Target, ribonuclease VapC from Gammaproteobacteria: MLVDTDVLIWSFRGRESARAAIDEASPVALSIITYMELVQGVHNKVELQRLRASIRTQDWQIAGLTEEVGARATTYVEAYALSDGLGLADALIAATATLRGDALLTGNTRHYRCIPGLVLVSYVPD

Starting nanobody: QVQLQESGGGSVQAGGSLRLSCVASGSISSFNFMDWYRQAPGKQRELVAGIMSSRLTMYGDFVKGRFTISRDNAKNTVYLQMDSLKPEDTAVYYCAANNGIFAADDYDYWGHGTQVTVSS

Predicted structure:
């Protein structure tokens, strides 16, 4: 299952419900977009090392940006940016999920509802 | 030292709107997350919304699309646009700032709160 950035942040911030949802999503993948967003969110190099260690220890796979991901994300942005406010990062993450045949675990399901064929698994923080 | 100051609370009728603001002052620091919490009498404090960026927003389940969090880094301000307000939204609303993506109890800052009252 592809795991969105927000669910990972909830888990890193100690929400046991997010950790449980990620464990149920095994085998876990994240988009390279999600990885870059997490890196932008770290406070210092110690946190960067913690992030990298977490990914390695949990054996989470990072899905890169392929030409096909770029092409599909472009199609989504053309279709839904004006009508639904679909963002660039959301489009790339959604394209990664649909091309892999993965469901997307996210707390931000409203961002992705416009995407046809994307299976969403909702995380609600508690 | 960082200080958080909420404003924009008040009384409105059900179906009305309010816009809360939280201004961070003191040393110029960019927090990775700025959050809104609320607490009604006799209830536990609950997350309303959190923001790192326009894409990375987080909402409590009860929000159901009625509230929008946004951020103006130039003004060190986070906003909560509250639409379609219901009497159950009556609470004291608190701004909080967190540093980094991991739990960091040592760096949490809280505002003093602003009252929101929604009458039927």
């Amino acid at each position: 299952m592809l795991v969105d950035t927000d669910v990972l942040i909830w888990s890193f911030r100690g929400r046991e419900s997010a950790r449980a949802a990620i464990d149920e999503a095994s085998p876990v993948a994240l988009s390279i977009i999600t990885y870059m967003e997490l890196v932008q969110g770290v406070h210092n190099k110690v946190e960067l090392q913690r992030l990298r260690a977490s990914i390695r220890t949990q054996d989470w796979q990072i899905a890169g940006l392929t030409e096909e991901v770029g092409a599909r994300a472009t199609t989504y942005v053309e279709a839904y940016a004006l009508s639904d406010g679909l963002g660039l990062a959301d489009a790339l993450i959604a394209a990664t999920a649909t091309l892999r045949g993965d469901a997307l675990l996210t707390g931000n399901t409203r961002h992705y509802r416009c995407i046809p064929g994307l299976v969403l698994v909702s995380y609600v923080p508690d | 030292q960082v200080q958080l100051q909420e404003s924009g609370g008040g009384s409105v009728q059900a179906g009305g709107s309010l816009r809360l603001s939280c201004v961070a002052s003191g040393s110029i620091s960019s927090f990775n997350f700025m959050d809104w919490y609320r607490q009604a009498p006799g209830k536990q404090r609950e997350l309303v919304a959190g923001i790192m960026s326009s894409r990375l927003t987080m909402y409590g389940d009860f929000v159901k699309g009625r509230f929008t969090i946004s951020r103006d880094n130039a003004k060190n301000t986070v906003y909560l646009q509250m639409d379609s307000l219901k009497p159950e939204d009556t609470a004291v609303y608190y701004c909080a700032a967190n540093n980094g993506i991991f739990a960091a109890d040592d760096y949490d800052y809280w505002g003093h709160g602003t009252q929101v009252t929604v009458s039927s």

The target site is mostly helical. It includes an acidic cluster (D4, E37, D90), nonpolar side chains (I9, W10, F12, L38, L51), a basic R13, and the stretch from G41 to H43. Numbering runs sequentially along each chain, with no antibody scheme. All structures and outcomes here are computed, and nothing is measured.

What do T57A and G100S do together? Binder T57, in CDR2, hydrogen-bonds to target R110 and, through its backbone, N108. G100, in CDR3, grazes target R13, G41, H43 and E47.

Prediction: The modelled interaction gets weaker, so the starting design stays. S100 gains a hydrogen bond to target E47, but A57 only brushes N108, and binder R55 loses its bonds to target D4, T5 and E37. The CDR2 losses may outweigh the gain.

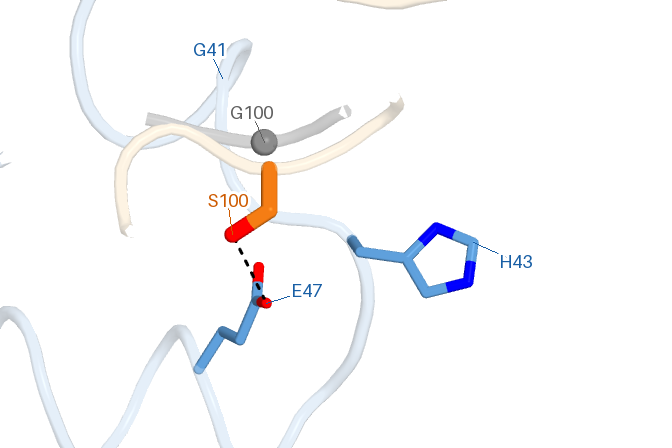
G100S with target G41, H43 and E47, showing the old residue in gray, the new in orange and the target's in blue. Throughout, dashed lines are the polar contacts of just the one model drawn; a bond that most other predictions lack is treated as absent in the text.

How does R55G fare? Binder R55, in CDR2, forms salt bridges with target D4, E37 and D90, hydrogen-bonds to T5 and Y112, and rests against A89 and D90.

Prediction: This variant is far less likely to bind, by the model, and is dropped. It cannot be placed reliably, probably because glycine offers the acidic cluster neither reach nor positive charge.

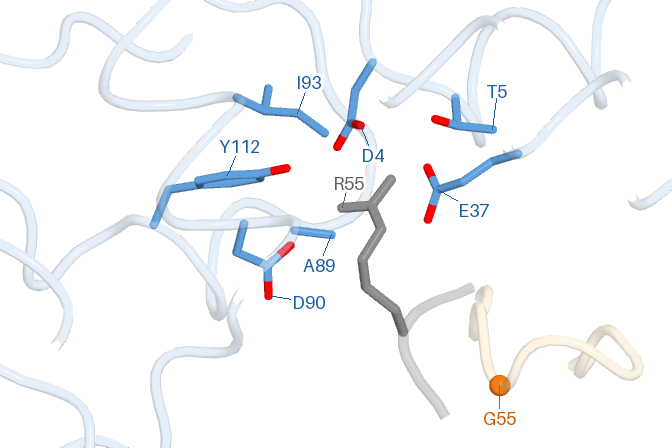
R55G laid onto the earlier pose, with target D4, T5, E37, D90 and Y112.

What about Y59V with I101Q? Binder Y59, in CDR2, skims target R110 and P125, while I101, in CDR3, nestles against target F12, L38, G41 and V42.

Prediction: The calculation strongly disfavors the pair, which is set aside. No dependable pose emerges. Polar glutamine may suit the greasy patch poorly, though its effect cannot be separated from that of Y59V.

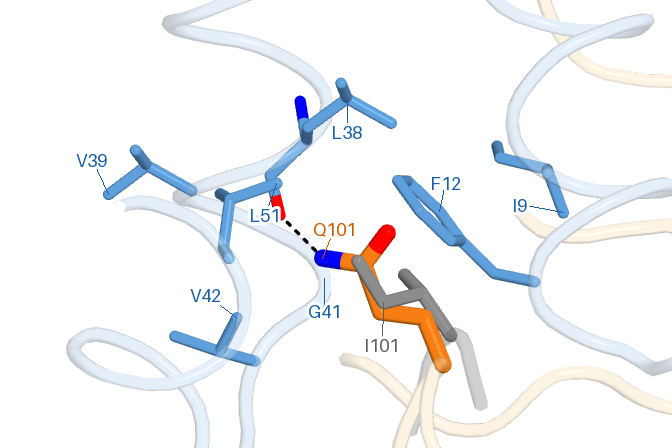
I101Q with target F12, L38, G41 and V42.

What follows from N99R and Y107E in CDR3? Binder N99 lies against target H43, and Y107 has no lasting target contact.

Prediction: The variant is predicted to bind more tightly and becomes the best design so far. R99 still lies against target H43, and E107 has no consistent partner, so the contacts do not explain the gain.

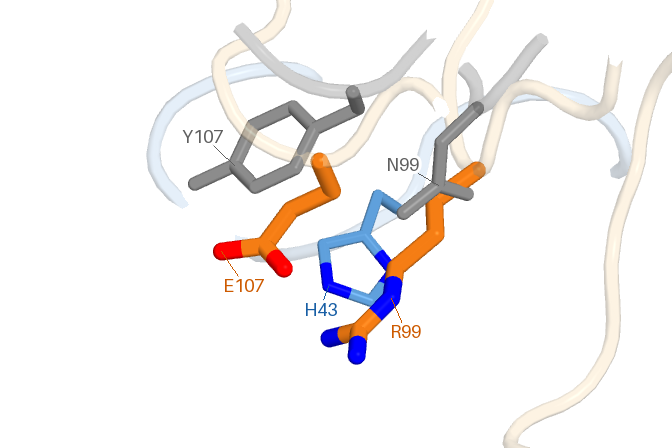
N99R and Y107E with target H43.

On that background, what do S53R and M58I do in CDR2? Binder S53 makes no regular target contact, while M58 lies across target D6, I9 and W10.

Prediction: A much weaker binder is expected, and neither mutation is kept. R53 grazes target Q40 and V42, I58 loses target I9, and binder R55 parts from target D4, T5 and E37. Either mutation might unsettle the loop.

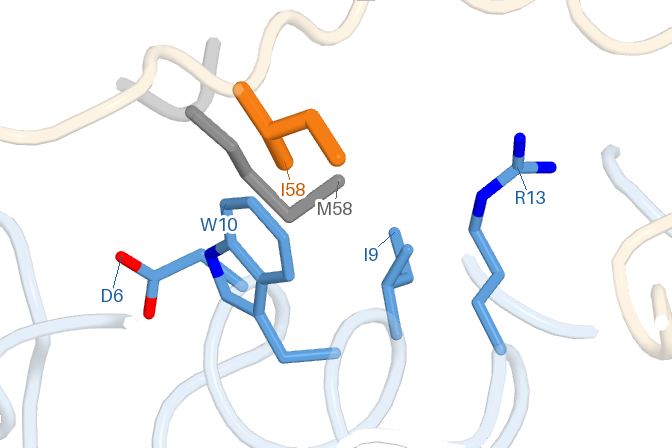
M58I with target D6, I9, W10 and R13.

How do N32Q and R55W fare? Binder N32, in CDR1, sits against target G41 and hydrogen-bonds to its backbone, and R55 bridges the target's acidic cluster.

Prediction: Binding is predicted to be far weaker, and the pair is discarded. The model finds no trustworthy arrangement. Bulky, neutral tryptophan cannot form salt bridges, a plausible cause, although N32Q may contribute.

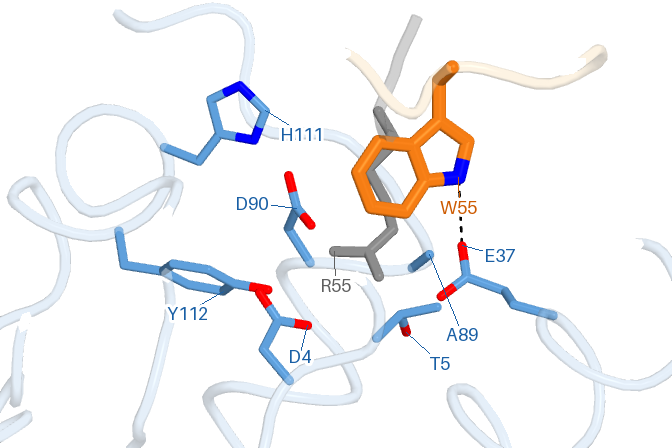
R55W with target D4, E37, D90 and Y112.

What happens with D35S, T57P and F102A? Binder D35, in CDR1, forms a salt bridge with target R13, and T57 bonds to target N108 and R110. F102, in CDR3, fits against target F12, E47, R50 and L51.

Prediction: The modelled interaction gets much weaker, so none is retained. S35 loses the bridge, while P57 and A102 keep only glancing contacts. Binder R55 also loses target D4 and T5. New contacts, including a bridge from binder E107 to target R13, apparently cannot offset damage in several places.

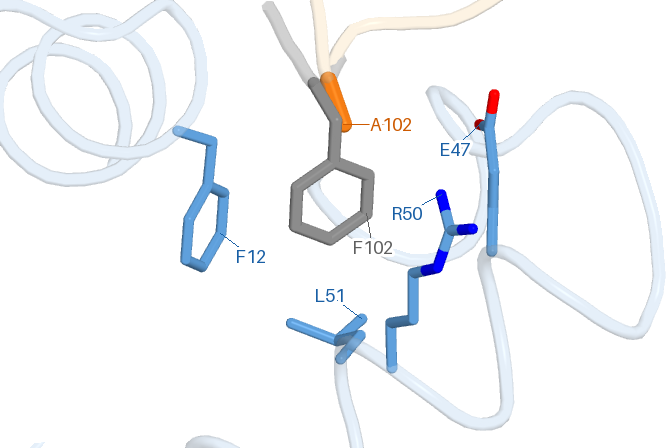
F102A with target F12, E47, R50 and L51.

And R55G, L56S and F102L together? Binder R55 occupies the acidic cluster, neighboring L56 leans on target T5, D6 and E37, and F102 covers the patch around target F12 and L51.

Prediction: By the model, binding is much less likely, and the variant is dropped. Its placement is uncertain. Losing R55 could be enough, so this says little about leucine at 102.

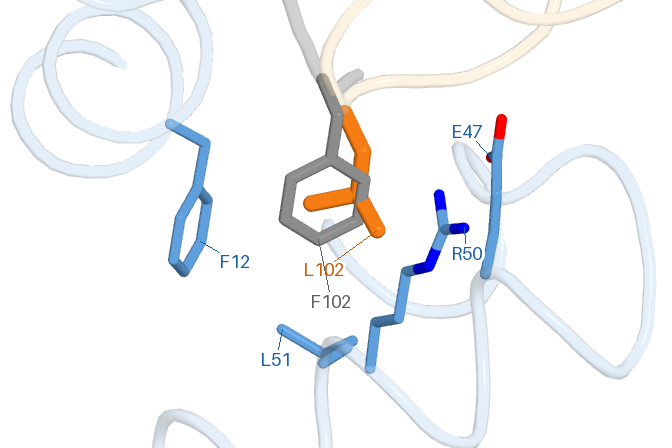
F102L with target F12, E47, R50 and L51.

What comes of M58V with F102D? Binder M58 contacts target D6, I9 and W10, and F102 contacts target F12, E47, R50 and L51.

Prediction: The pair is heavily disfavored by the calculation and left behind, with no reliable pose. Both mutations remove nonpolar surface, and aspartate might also repel target E47, but neither is tested alone.

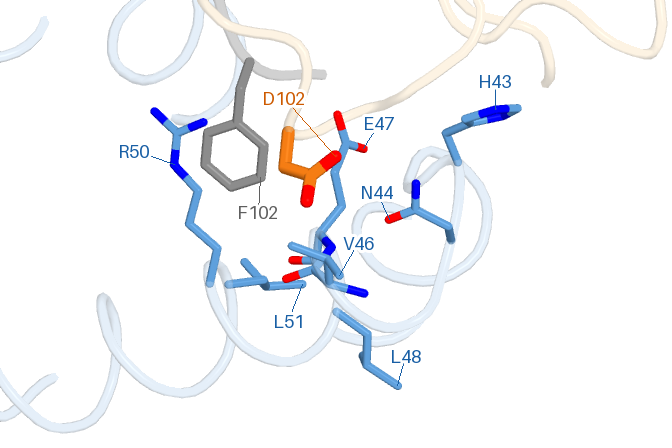
F102D laid onto the earlier pose, with target H43, E47, R50 and L51.

What if CDR2 takes M52L, R55G and L56S? Binder M52 lightly touches target I9, E37 and G41, R55 pairs with the acidic cluster, and L56 meets target T5, D6 and E37.

Prediction: This is expected to be a far weaker binder and is not kept. The pose shifts: L52 settles against target D6, I9 and W10, G55 has no stable partner, and S56 makes only faint contacts. Binder L47 and R99 lose target W10 and H43, respectively. The new packing seems unable to replace the salt bridges.

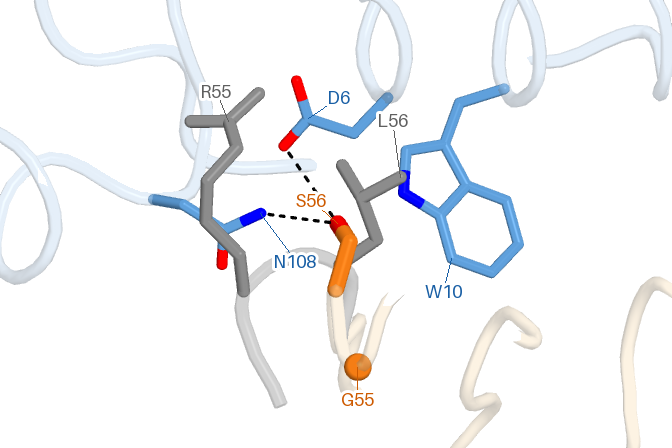
R55G and L56S, the old binder laid onto the new pose, with target D6, W10 and N108.

How about L56T, M58I and R99L? Binder L56 rests on target T5, D6 and E37, M58 on target D6, I9 and W10, and R99 on target H43.

Prediction: The variant is predicted to bind much more weakly and is set aside. I58 and L99 keep their predecessors' partners, and T56 touches target T5 and I9 and hydrogen-bonds to E37. However, binder R55 loses target D4, T5 and E37, which may explain the decline.

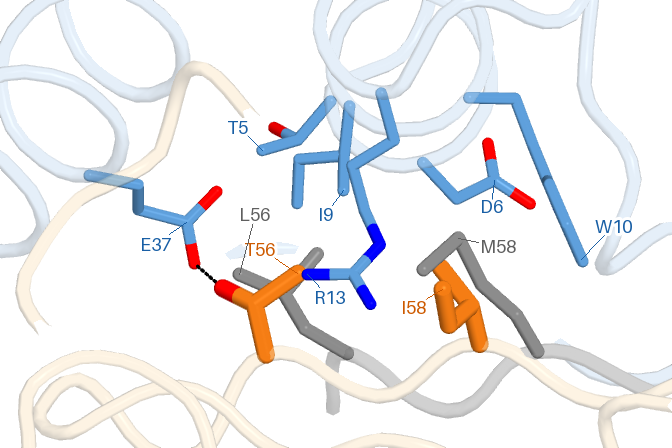
M58I and L56T with target T5, D6, I9, W10 and E37.

What does M58I do alone, replacing the methionine that spans target D6, I9 and W10?

Prediction: The modelled interaction gets weaker, so methionine stays. Here I58 retains only target W10. A long, flexible side chain probably follows this surface more easily than one branched near the backbone.

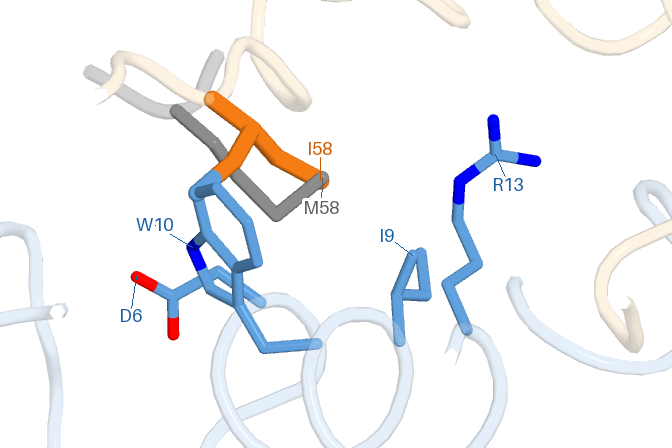
M58I with target D6, I9, W10 and R13.

What results from Y59F, N98R and G100S? All three binder residues make only light contact: Y59 with target W10, R110 and P125, N98 in CDR3 with target R13, and G100 with target G41, H43 and E47.

Prediction: The calculation favors this variant, making it the best design so far. F59 keeps the same light contacts, S100 hydrogen-bonds to target E47, and R98 sits near the like-charged target R13. Binder I101 gains packing with target I9 and a backbone hydrogen bond to G41. Binder Y37 bonds to target R13, while binder F33 leaves it. The added bonds may outweigh the repulsion, but no single mutation can be credited.

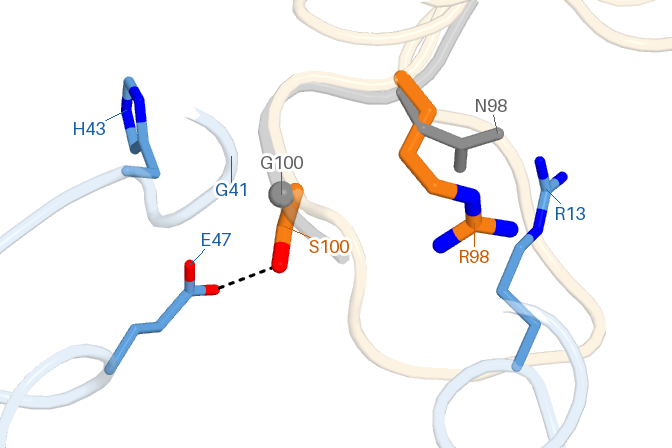
G100S and N98R with target R13, G41, H43 and E47.

What does R55G do in this new setting, where binder R55 still engages target D4, T5, E37, A89, D90 and Y112?

Prediction: Much weaker binding is predicted, and arginine stays. G55 makes no lasting target contact, suggesting that the added bonds elsewhere cannot substitute for pairing with the acidic cluster.

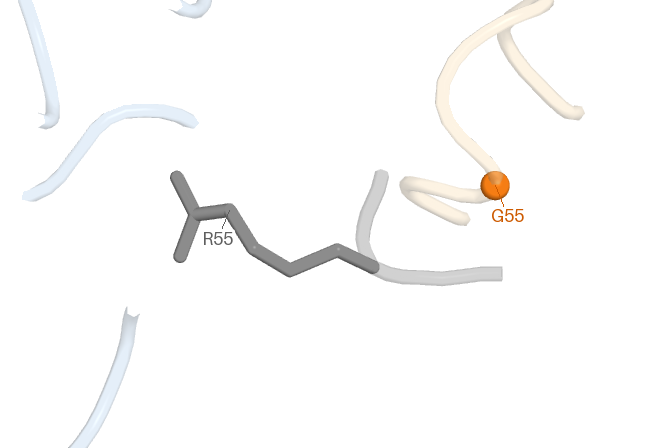
R55G, with the old binder laid onto the new pose and no target residue near enough to draw.

What is the effect of N32A, given that binder N32 sits against target G41 and hydrogen-bonds to its backbone?

Prediction: The variant is expected to be a stronger binder, and the mutation is kept. A32 stays against target G41 without the hydrogen bond. Binder R98 now presses against target R13, while binder E107 loses a salt bridge to it and M52 loses target G41. Alanine may fit more easily, without the cost of stripping water from an amide.

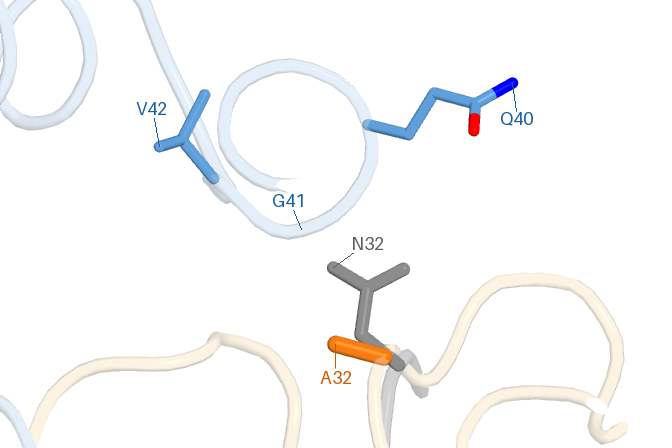
N32A with target Q40, G41 and V42.

The best design overall carries N32A, Y59F, N98R, N99R, G100S and Y107E. Its interface is modelled with confidence, and it is predicted to bind far more tightly than the start.

Final nanobody: QVQLQESGGGSVQAGGSLRLSCVASGSISSFAFMDWYRQAPGKQRELVAGIMSSRLTMFGDFVKGRFTISRDNAKNTVYLQMDSLKPEDTAVYYCAARRSIFAADDEDYWGHGTQVTVSS

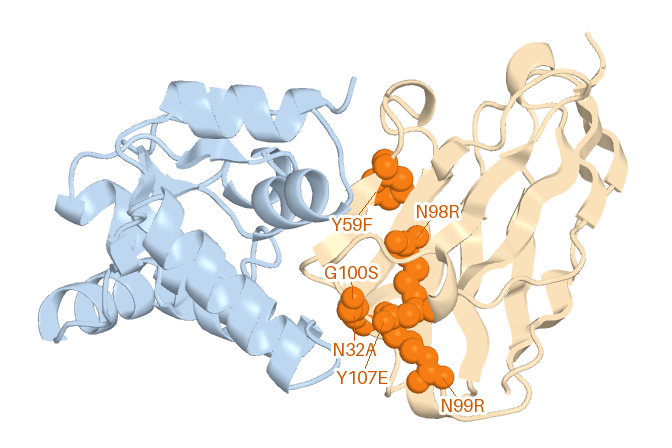
The final complex, with the target pale blue, the binder pale orange and the mutated side chains as orange spheres.

Against this target, the predictions most clearly favor arginine at binder position 55, reaching target D4, E37 and D90. They also favor flexible methionine at 58, over target I9 and W10, and small alanine at 32, against target G41.

Other preferences rest on combined mutations and are less certain. The favored binder keeps nonpolar I101 and aromatic F102 around target F12, D35 opposite target R13, and L56 and T57 beside its key arginine. It adds R99 against target H43 and a small hydrogen-bond donor, S100, facing target E47. The predictions argue against replacing R55, putting isoleucine at 58, or making positions 101 and 102 small or polar. They also disfavor variants that pull R55 from its partners, even when new contacts form elsewhere.